# Antibody Fv mutations at an SRPBCC protein interface

Target, an SRPBCC family protein from Alphaproteobacteria: MTDQYAHICSTRVRCPVENIEEFLTSPQKLNQWAVGMGATVMREDGLIEGHSEATGKPIFARIDLDPVHHTIYYHLGDAPECLVPRIVIQIKSEDIVESGDGTNVISMTAWRQDTMTDERWNQLKTLHEKEIKEVRRLIVESQGY

Starting Fv: VH: DVQLKQSGPGLVQPSQSLSITCTVSGFPDTNGATHWVRQSPGKGLEWLGVILADGRTIYNAAFISRLTISKDNSKSQVFFKMNSLQANDTGIYYCGRRGEDDYNEYWGQGTSVTVSS VL: DIQMTQTTSSLSASLGDRVTISCRASQDIILELNWYQQKPDGTVKLLIYYADNLASGVPSRFSGSGSGTDYSLTISNLEQEDIATYFCQQSRNFIYTFGGGTKLEIK

The predicted pose of the binder on its target:
């Protein structure tokens, strides 16, 4: 039975935690991995303005990093004053997951809104499973450091 | 369920304008993005432009000088107008709209347009 | 502009066969790839969206795959009704670009 309140997907990546955080907190790179969000611009107030690829309606975003707990909050909304943390990404370092080879785990969490139909919730879970794989692919491709 | 119905003339004289109205039904509102595409003999499918939920438009650069897309949300209608038609503009013109919650694409029945040379 | 390439323009197969149609984008389109079916009567129908999601009412013998620049449509257990031309289409940043199409014939 799939959890009807929250969804977590994860991936493994051999990349320093700091580099993973730098990738995930880049406003410019959000457009590259956030499936369904297009045409992003940085506003003067520091918010990211993009558009839903389905409707063309505006989406506003703010990315907040907690570097102590390696947690990244993606606050989204349809207006700058109405942002909520709809996606949370956490990084578990190699010493926590005991990989031994520099492999860290990235997890992505979303919470179901009470107004979501089962169809919309299942679609969101499927999209997030795709997004986490794209995040891994893009981080791996950028490891020319 | 969701329907896009197209109206407009099918035979156009060279240098005249083409107007097509796309009427959207089966959605609670009409604030979705509406795309326009044509298929012409020998050229396949060709994207012409889009009108977004907030009314902004993006046009294929090849058509921007003669194409206008507009809408009337109170009537659930999107309007397509293309000026200065030539024989190579002959084809079938479609409006399409992506579903807000399911990401499906819904297409109108097509408007067959012939530009007599 | 993002260009979409379908290198196979036509394809013949037998009923019951499994066929794969390929599509390549000129740059990463981040899964924003759709597949359309156009029947001989001109009717256009969405088959696959976001690379591998089956559109409503589409038989499960259709499937999509791919990422980055390389995508595929697979039709298993071909049926007579699958005679059509198949187009890929990218949708990044609200600009659609279509592949040239692959015509499928049943021999």
């Amino acid at each position: 039975m799939t959890d009807q309140y929250a969804h977590i997907c994860s991936t493994r990546v051999r990349c320093p935690v700091e580099n993973i955080e730098e990738f995930l907190t880049s406003p410019q790179k959000l457009n590259q991995w956030a499936v369904g969000m297009g045409a992003t611009v940085m506003r003067e107030d520091g918010l990211i303005e993009g558009h839903s690829e389905a409707t063309g309606k505006p989406i506003f975003a703010r990315i907040d990093l907690d570097p102590v707990h390696h947690t990244i909050y993606y606050h989204l909304g349809d207006a700058p004053e109405c942002l909520v943390p709809r996606i949370v990404i956490q990084i578990k370092s190699e010493d926590i997951v005991e990989s031994g080879d520099g492999t860290n785990v990235i997890s992505m969490t979303a919470w179901r809104q009470d107004t979501m139909t089962d169809e919309r919730w299942n679609q969101l879970k499927t999209l997030h499973e795709k997004e986490i794989k794209e995040v891994r692919r893009l981080i791996v491709e950028s490891q020319g450091y | 369920d969701v329907q896009l119905k197209q109206s407009g003339p099918g035979l156009v004289q060279p240098s005249q304008s083409l107007s097509i109205t796309c009427t959207v039904s089966g959605f609670p509102d009409t604030n979705g993005a509406t795309h326009w595409v044509r298929q012409s003999p020998g050229k396949g499918l060709e994207w012409l432009g889009v009108i977004l939920a907030d009314g902004r438009t993006i046009y294929n650069a090849a058509f921007i000088s003669r194409l206008t897309i507009s809408k009337d949300n109170s009537k659930s209608q999107v309007f397509f107008k293309m000026n200065s038609l030539q024989a190579n503009d002959t084809g079938i013109y479609y409006c399409g709209r992506r579903g807000e919650d399911d990401y499906n694409e819904y297409w109108g029945q097509g408007t067959s347009v012939t530009v007599s040379s | 502009d993002i260009q979409m390439t379908q290198t196979t323009s036509s394809l013949s197969a037998s009923l019951g066969d499994r066929v794969t149609i390929s599509c390549r984008a000129s740059q990463d389109i981040i899964l924003e790839l759709n597949w359309y079916q156009q029947k001989p009567d001109g009717t256009v129908k969405l088959l696959i969206y976001y690379a591998d999601n089956l559109a409503s009412g589409v038989p499960s013998r259709f499937s999509g795959s791919g990422s980055g620049t390389d995508y595929s449509l697979t039709i298993s257990n071909l049926e007579q009704e699958d005679i059509a031309t198949y187009f890929c289409q990218q949708s990044r940043n609200f600009i659609y670009t279509f592949g040239g199409g692959t015509k499928l014939e049943i021999k």

The site spans helical residues (N31, Q32, R120, Q123, L127, K130, E134, R137), the V35–A39 loop and a strand–loop–strand segment, H51–P58. Antibody residues are labelled heavy or light and numbered sequentially along each chain; unlabelled residues belong to the target. All structures and outcomes here are model predictions, not experimental results.

## Heavy R98K/E100P, light I95P

In the starting design, heavy R98 hydrogen-bonds to the E53 backbone, heavy E100 contacts T55 and pairs with K57, and light I95 makes no stable contact. Modelled with the target, the variant is seemingly a far weaker binder. No reliable pose emerges; two prolines may distort the CDR3 loops.

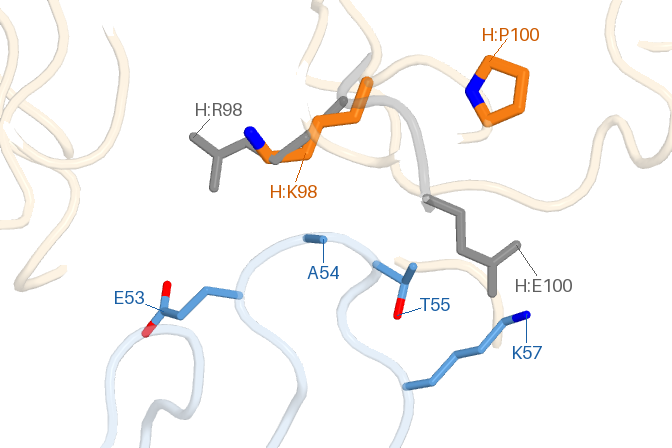
Heavy R98K/E100P overlaid on the earlier pose near E53, T55 and K57, with old side chains gray, new ones orange and target residues blue. Only one of the repeated predictions is pictured each time, with dashes for its possible hydrogen bonds; the discussion ignores those that don't recur across predictions.

## Heavy A33I, light E32Q

Heavy A33 touches T55 and shares a backbone hydrogen bond with it, while light E32 lies near the like-charged E53. The variant is predicted to bind more strongly and becomes the current lead. Heavy I33 covers T55 and G56, and light Q32 rests against V35. Added packing and relieved repulsion plausibly outweigh lost backbone bonds to T55.

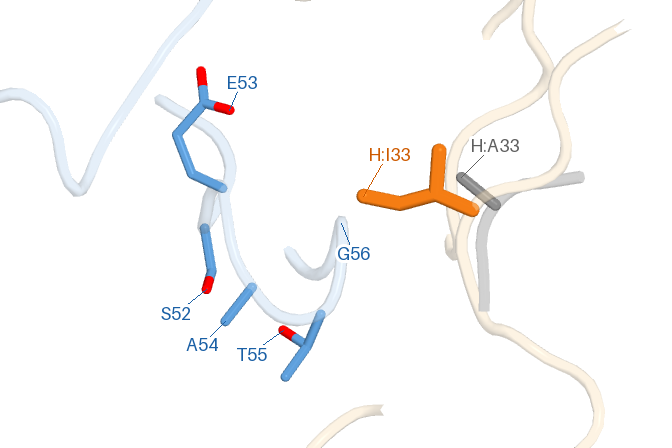
Heavy A33I beside T55 and G56.

## Heavy N31H, light L31N

Heavy N31 grazes T55, and light L31 lies against K130 and E134. In silico, affinity falls sharply relative to the current lead. Without a reliable pose the cause is uncertain, though asparagine may poorly replace leucine against the aliphatic stems of these charged residues.

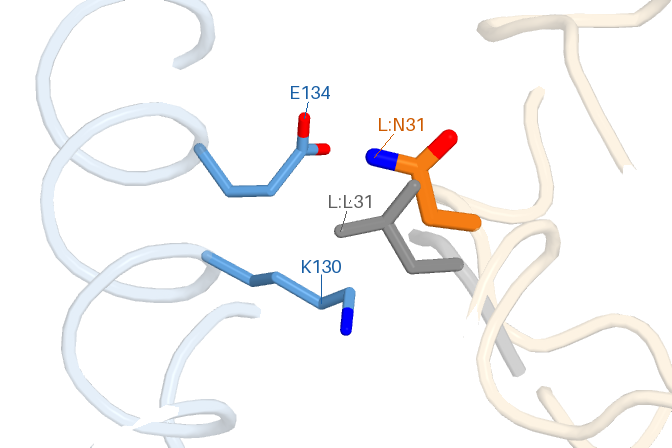
Light L31N overlaid on the earlier pose near K130 and E134.

## Light Q32K/D52Q

Light Q32 contacts V35, and light D52 forms a salt bridge with K130. The modelled variant appears a much weaker binder. Light K32 bonds to the backbone of N31, A34 and G38, but the pose shifts and CDR-H2 loses contacts with H51 and P58. Light Q52 keeps only a hydrogen bond to K130. Both displacement and the lost charge pair may contribute.

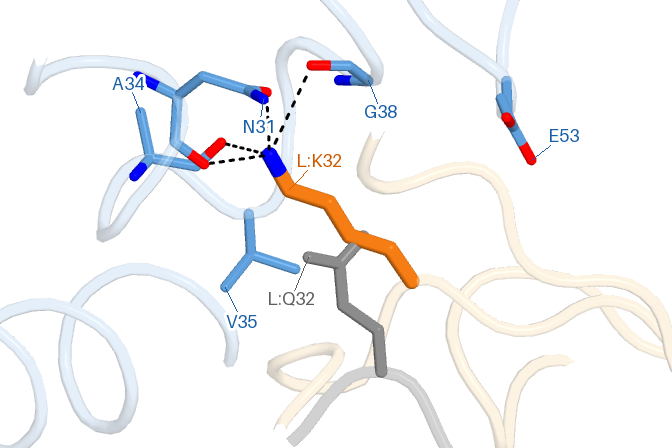
Light Q32K among N31, A34, V35 and G38.

## Heavy R56Y/R98K

Heavy R56 pairs with E49 and touches H51; heavy R98 bonds to the E53 backbone. The variant is expected to bind more strongly, and both mutations carry forward. Heavy Y56 retains the H51 contact, while heavy K98 adds a salt bridge with E53, a possible source of the gain. Heavy R98K alone therefore seems unlikely to explain the earlier proline design's decline.

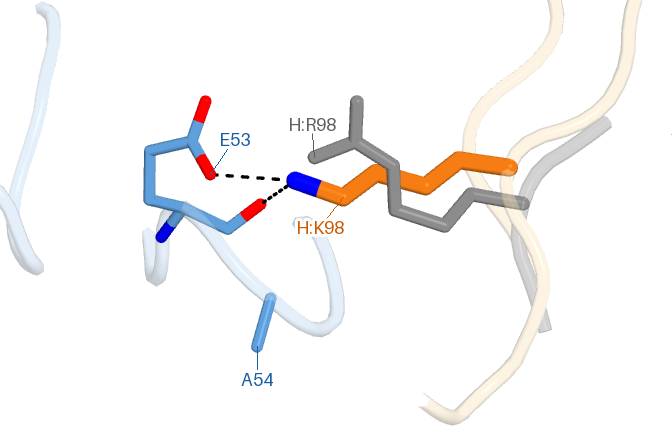
Heavy R98K beside E53 and A54.

## Light I30V/L31V

Light I30 contacts Q32 and E134, and light L31 contacts K130 and E134. Computed affinity improves, making this the current lead. Light V30 adds V35 to its partners, while light V31 keeps only E134. Shorter hydrophobic side chains may seat CDR-L1 more comfortably.

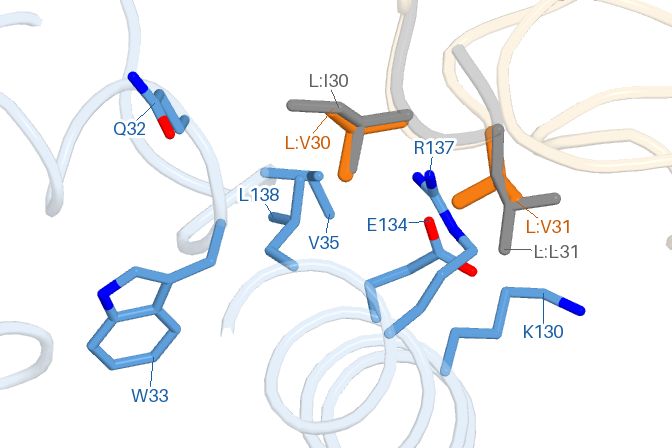
Light I30V/L31V near Q32, V35, K130 and E134.

## Heavy Y56V, light N53S/A55V

Heavy Y56 rests on H51, light N53 hydrogen-bonds to K130, and light A55 has no persistent contact. In the modelled complex, the variant is seemingly a stronger binder and becomes the current lead. Heavy V56 only grazes H51, light S53 retains the K130 bond, and light V55 still lacks a stable partner. These contacts hardly explain the gain, which may be indirect: light Y50 now hydrogen-bonds to E53.

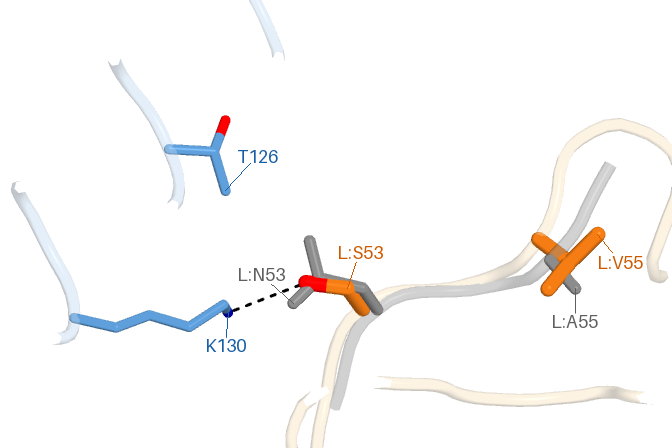
Light N53S/A55V with T126 and K130.

## Heavy D102T, light Q32K

Heavy D102 skims E119 and Q123, while light Q32 contacts V35. The variant is predicted to bind far less strongly. Heavy T102 gains a Q123 hydrogen bond and light K32 reaches the N31, A34 and M37 backbone, yet heavy D54 again leaves H51 and P58. The lysine may gain its bonds at the heavy chain's expense.

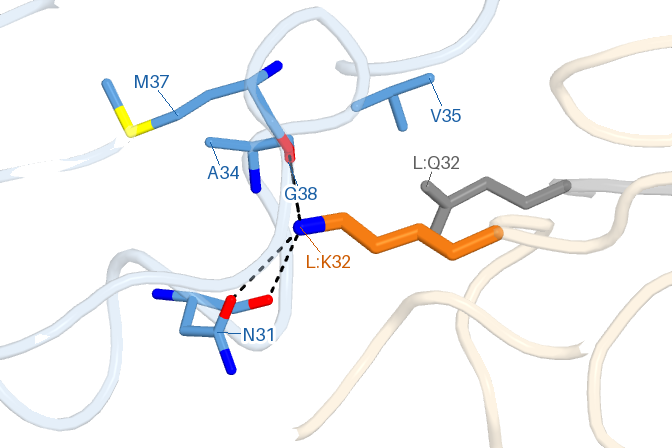
Light Q32K near N31, A34 and M37.

## Heavy G32I, light D52E

Heavy G32 lies at the edge of T55, and light D52 pairs with K130. In silico, affinity declines steeply. Heavy I32 packs against T55 and light E52 preserves the salt bridge, so contacts do not explain the loss. Replacing glycine with a branched residue may strain CDR-H1.

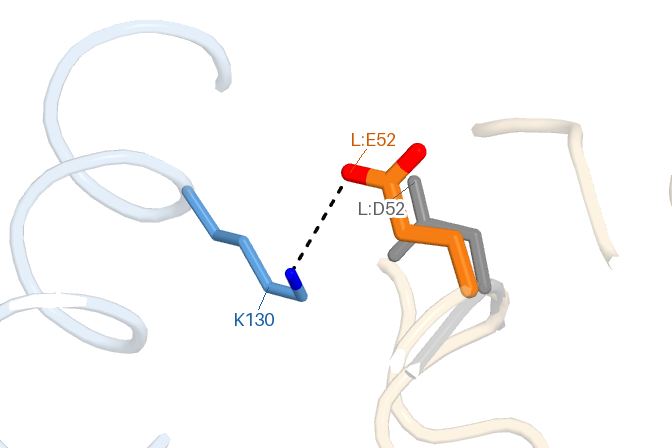
Light D52E beside K130.

## Heavy D101H, light V30L

Heavy D101 makes a backbone hydrogen bond with Q123, and light V30 contacts V35 and E134. The modelled variant seems no different as a binder, so the current lead stays. Heavy H101 keeps the backbone bond and light L30 additionally reaches Q32 and W33. Loss of the heavy K98 salt bridge and light Y50 hydrogen bond to E53 may offset that packing.

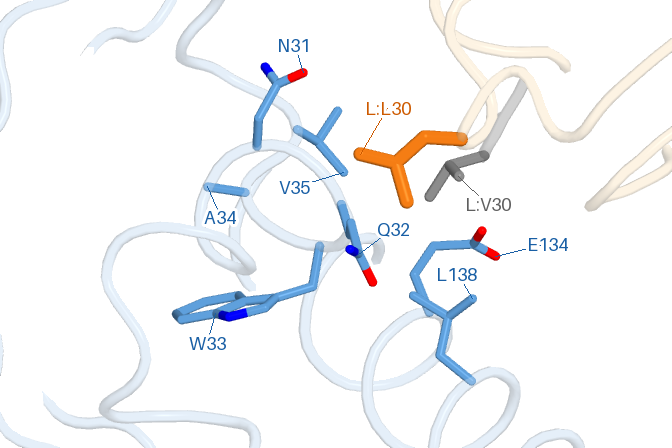
Light V30L among Q32, W33, V35 and E134.

## Light N93D/F94K

Light N93 bonds to the A39 backbone, and light F94 lies across G38, A39 and H51–E53. The variant is expected to bind much less strongly. Light D93 has no stable contact, light K94 touches only A39, and the heavy K98–E53 salt bridge disappears. A flexible, charged chain probably cannot replace the ring's broad surface.

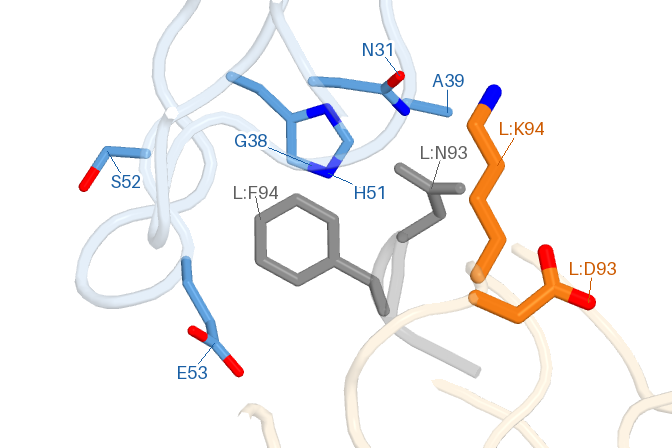
Light N93D/F94K near G38, A39 and H51–E53.

## Heavy E100P, light F94Y

Heavy E100 contacts T55 and now pairs with R120, while light F94 bridges A39 and H51–E53. Computed affinity declines relative to the current lead. Light Y94 retains most packing and adds backbone hydrogen bonds with H51–E53, but heavy P100 merely brushes A54. The proline, which removes a salt bridge, is the likelier cause.

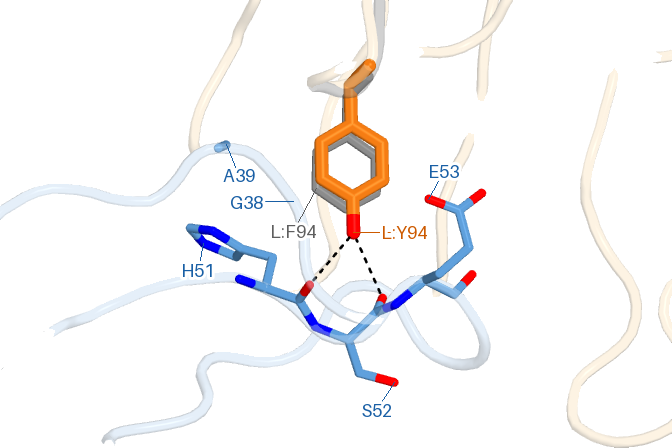
Light F94Y against G38, A39 and H51–E53.

## Heavy Y103M, light Q32K/R92N

Heavy Y103 contacts Q123, light Q32 contacts V35, and light R92 bonds to the N31 and Q32 backbone. As modelled, the variant is seemingly a far weaker binder. Heavy M103 switches to E53, light K32 bonds to the N31 backbone, and light N92 appears too short to keep arginine's bonds. CDR-H2 also loosens from G56–P58, and any of these changes could contribute.

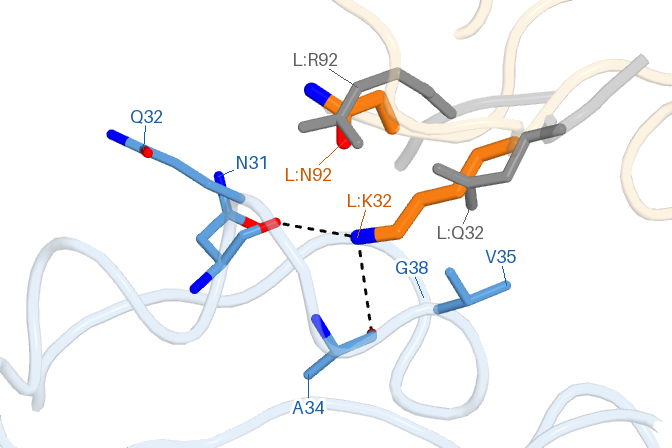
Light Q32K/R92N near N31, Q32 and V35.

## Heavy E100P/D102T, light Q32K

Heavy E100 engages T55 and R120, heavy D102 skims E119 and Q123, and light Q32 contacts V35. The variant is predicted to bind far less strongly. Heavy P100 has no steady partner, heavy T102 stays peripheral, and heavy D101 and heavy Y103 release Q123, suggesting a rearranged CDR-H3. Light K32 again bonds to the N31 and A34 backbone while heavy D54 loses its H51 bond.

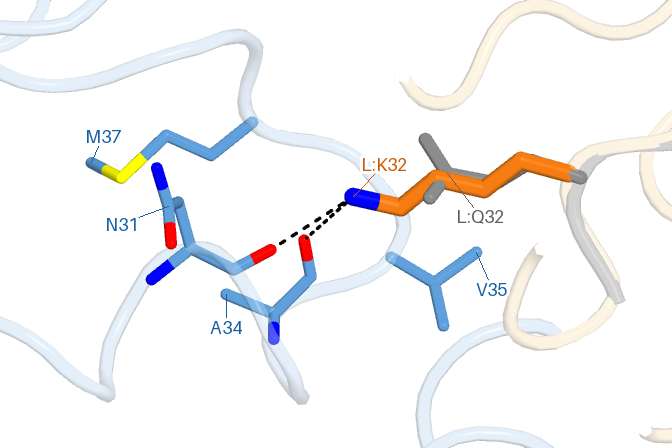
Light Q32K beside N31, A34 and V35.

## Heavy D54G, light Y50N

Heavy D54 hydrogen-bonds to H51 and touches P58; light Y50 spans V35, E53, L127 and K130. In silico, affinity drops markedly. Heavy G54 only brushes G56, and light N50 retains K130 alone. Both smaller residues probably leave the interface underfilled.

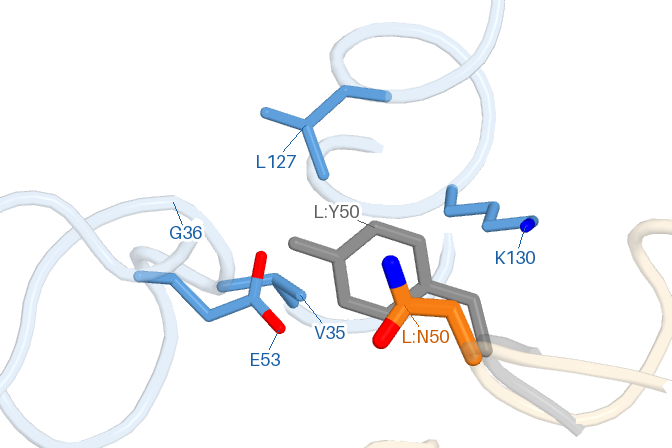
Light Y50N among V35, E53, L127 and K130.

## What the target favors

The best design combines heavy A33I/R56V/R98K with light I30V/L31V/E32Q/N53S/A55V. It has a confidently modelled interface and is predicted to bind far more strongly than the start.

Final Fv: VH: DVQLKQSGPGLVQPSQSLSITCTVSGFPDTNGITHWVRQSPGKGLEWLGVILADGVTIYNAAFISRLTISKDNSKSQVFFKMNSLQANDTGIYYCGRKGEDDYNEYWGQGTSVTVSS VL: DIQMTQTTSSLSASLGDRVTISCRASQDIVVQLNWYQQKPDGTVKLLIYYADSLVSGVPSRFSGSGSGTDYSLTISNLEQEDIATYFCQQSRNFIYTFGGGTKLEIK

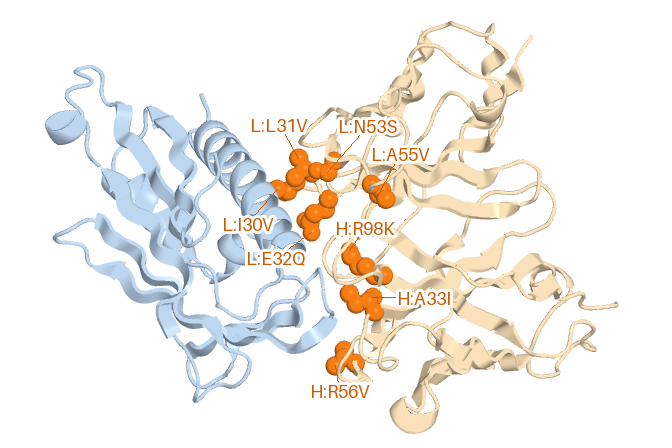
The final complex, with the target pale blue, the binder pale orange and side chains differing from the start as orange spheres.

The predictions favor aromatic rings at light 50 and 94, each bridging separate target segments, and aliphatic side chains at heavy 33 against T55–G56 and light 30 and 31 against E134. Light 32 suits neutral glutamine beside V35. Favored charge pairs join heavy K98 to E53, heavy E100 to R120 and light D52 to K130. Hydrogen bonds from heavy D54 to H51, and from light R92 and light N93 to the target backbone, also appear worth keeping.

The predictions disfavor lysine at light 32, proline at heavy 100, loss of either ring and possibly bulk at heavy 32. Because mutations always come in combination, these preferences remain inferences. Across the designs, new local bonds seem of little value when the heavy chain loses its hold on H51–P58.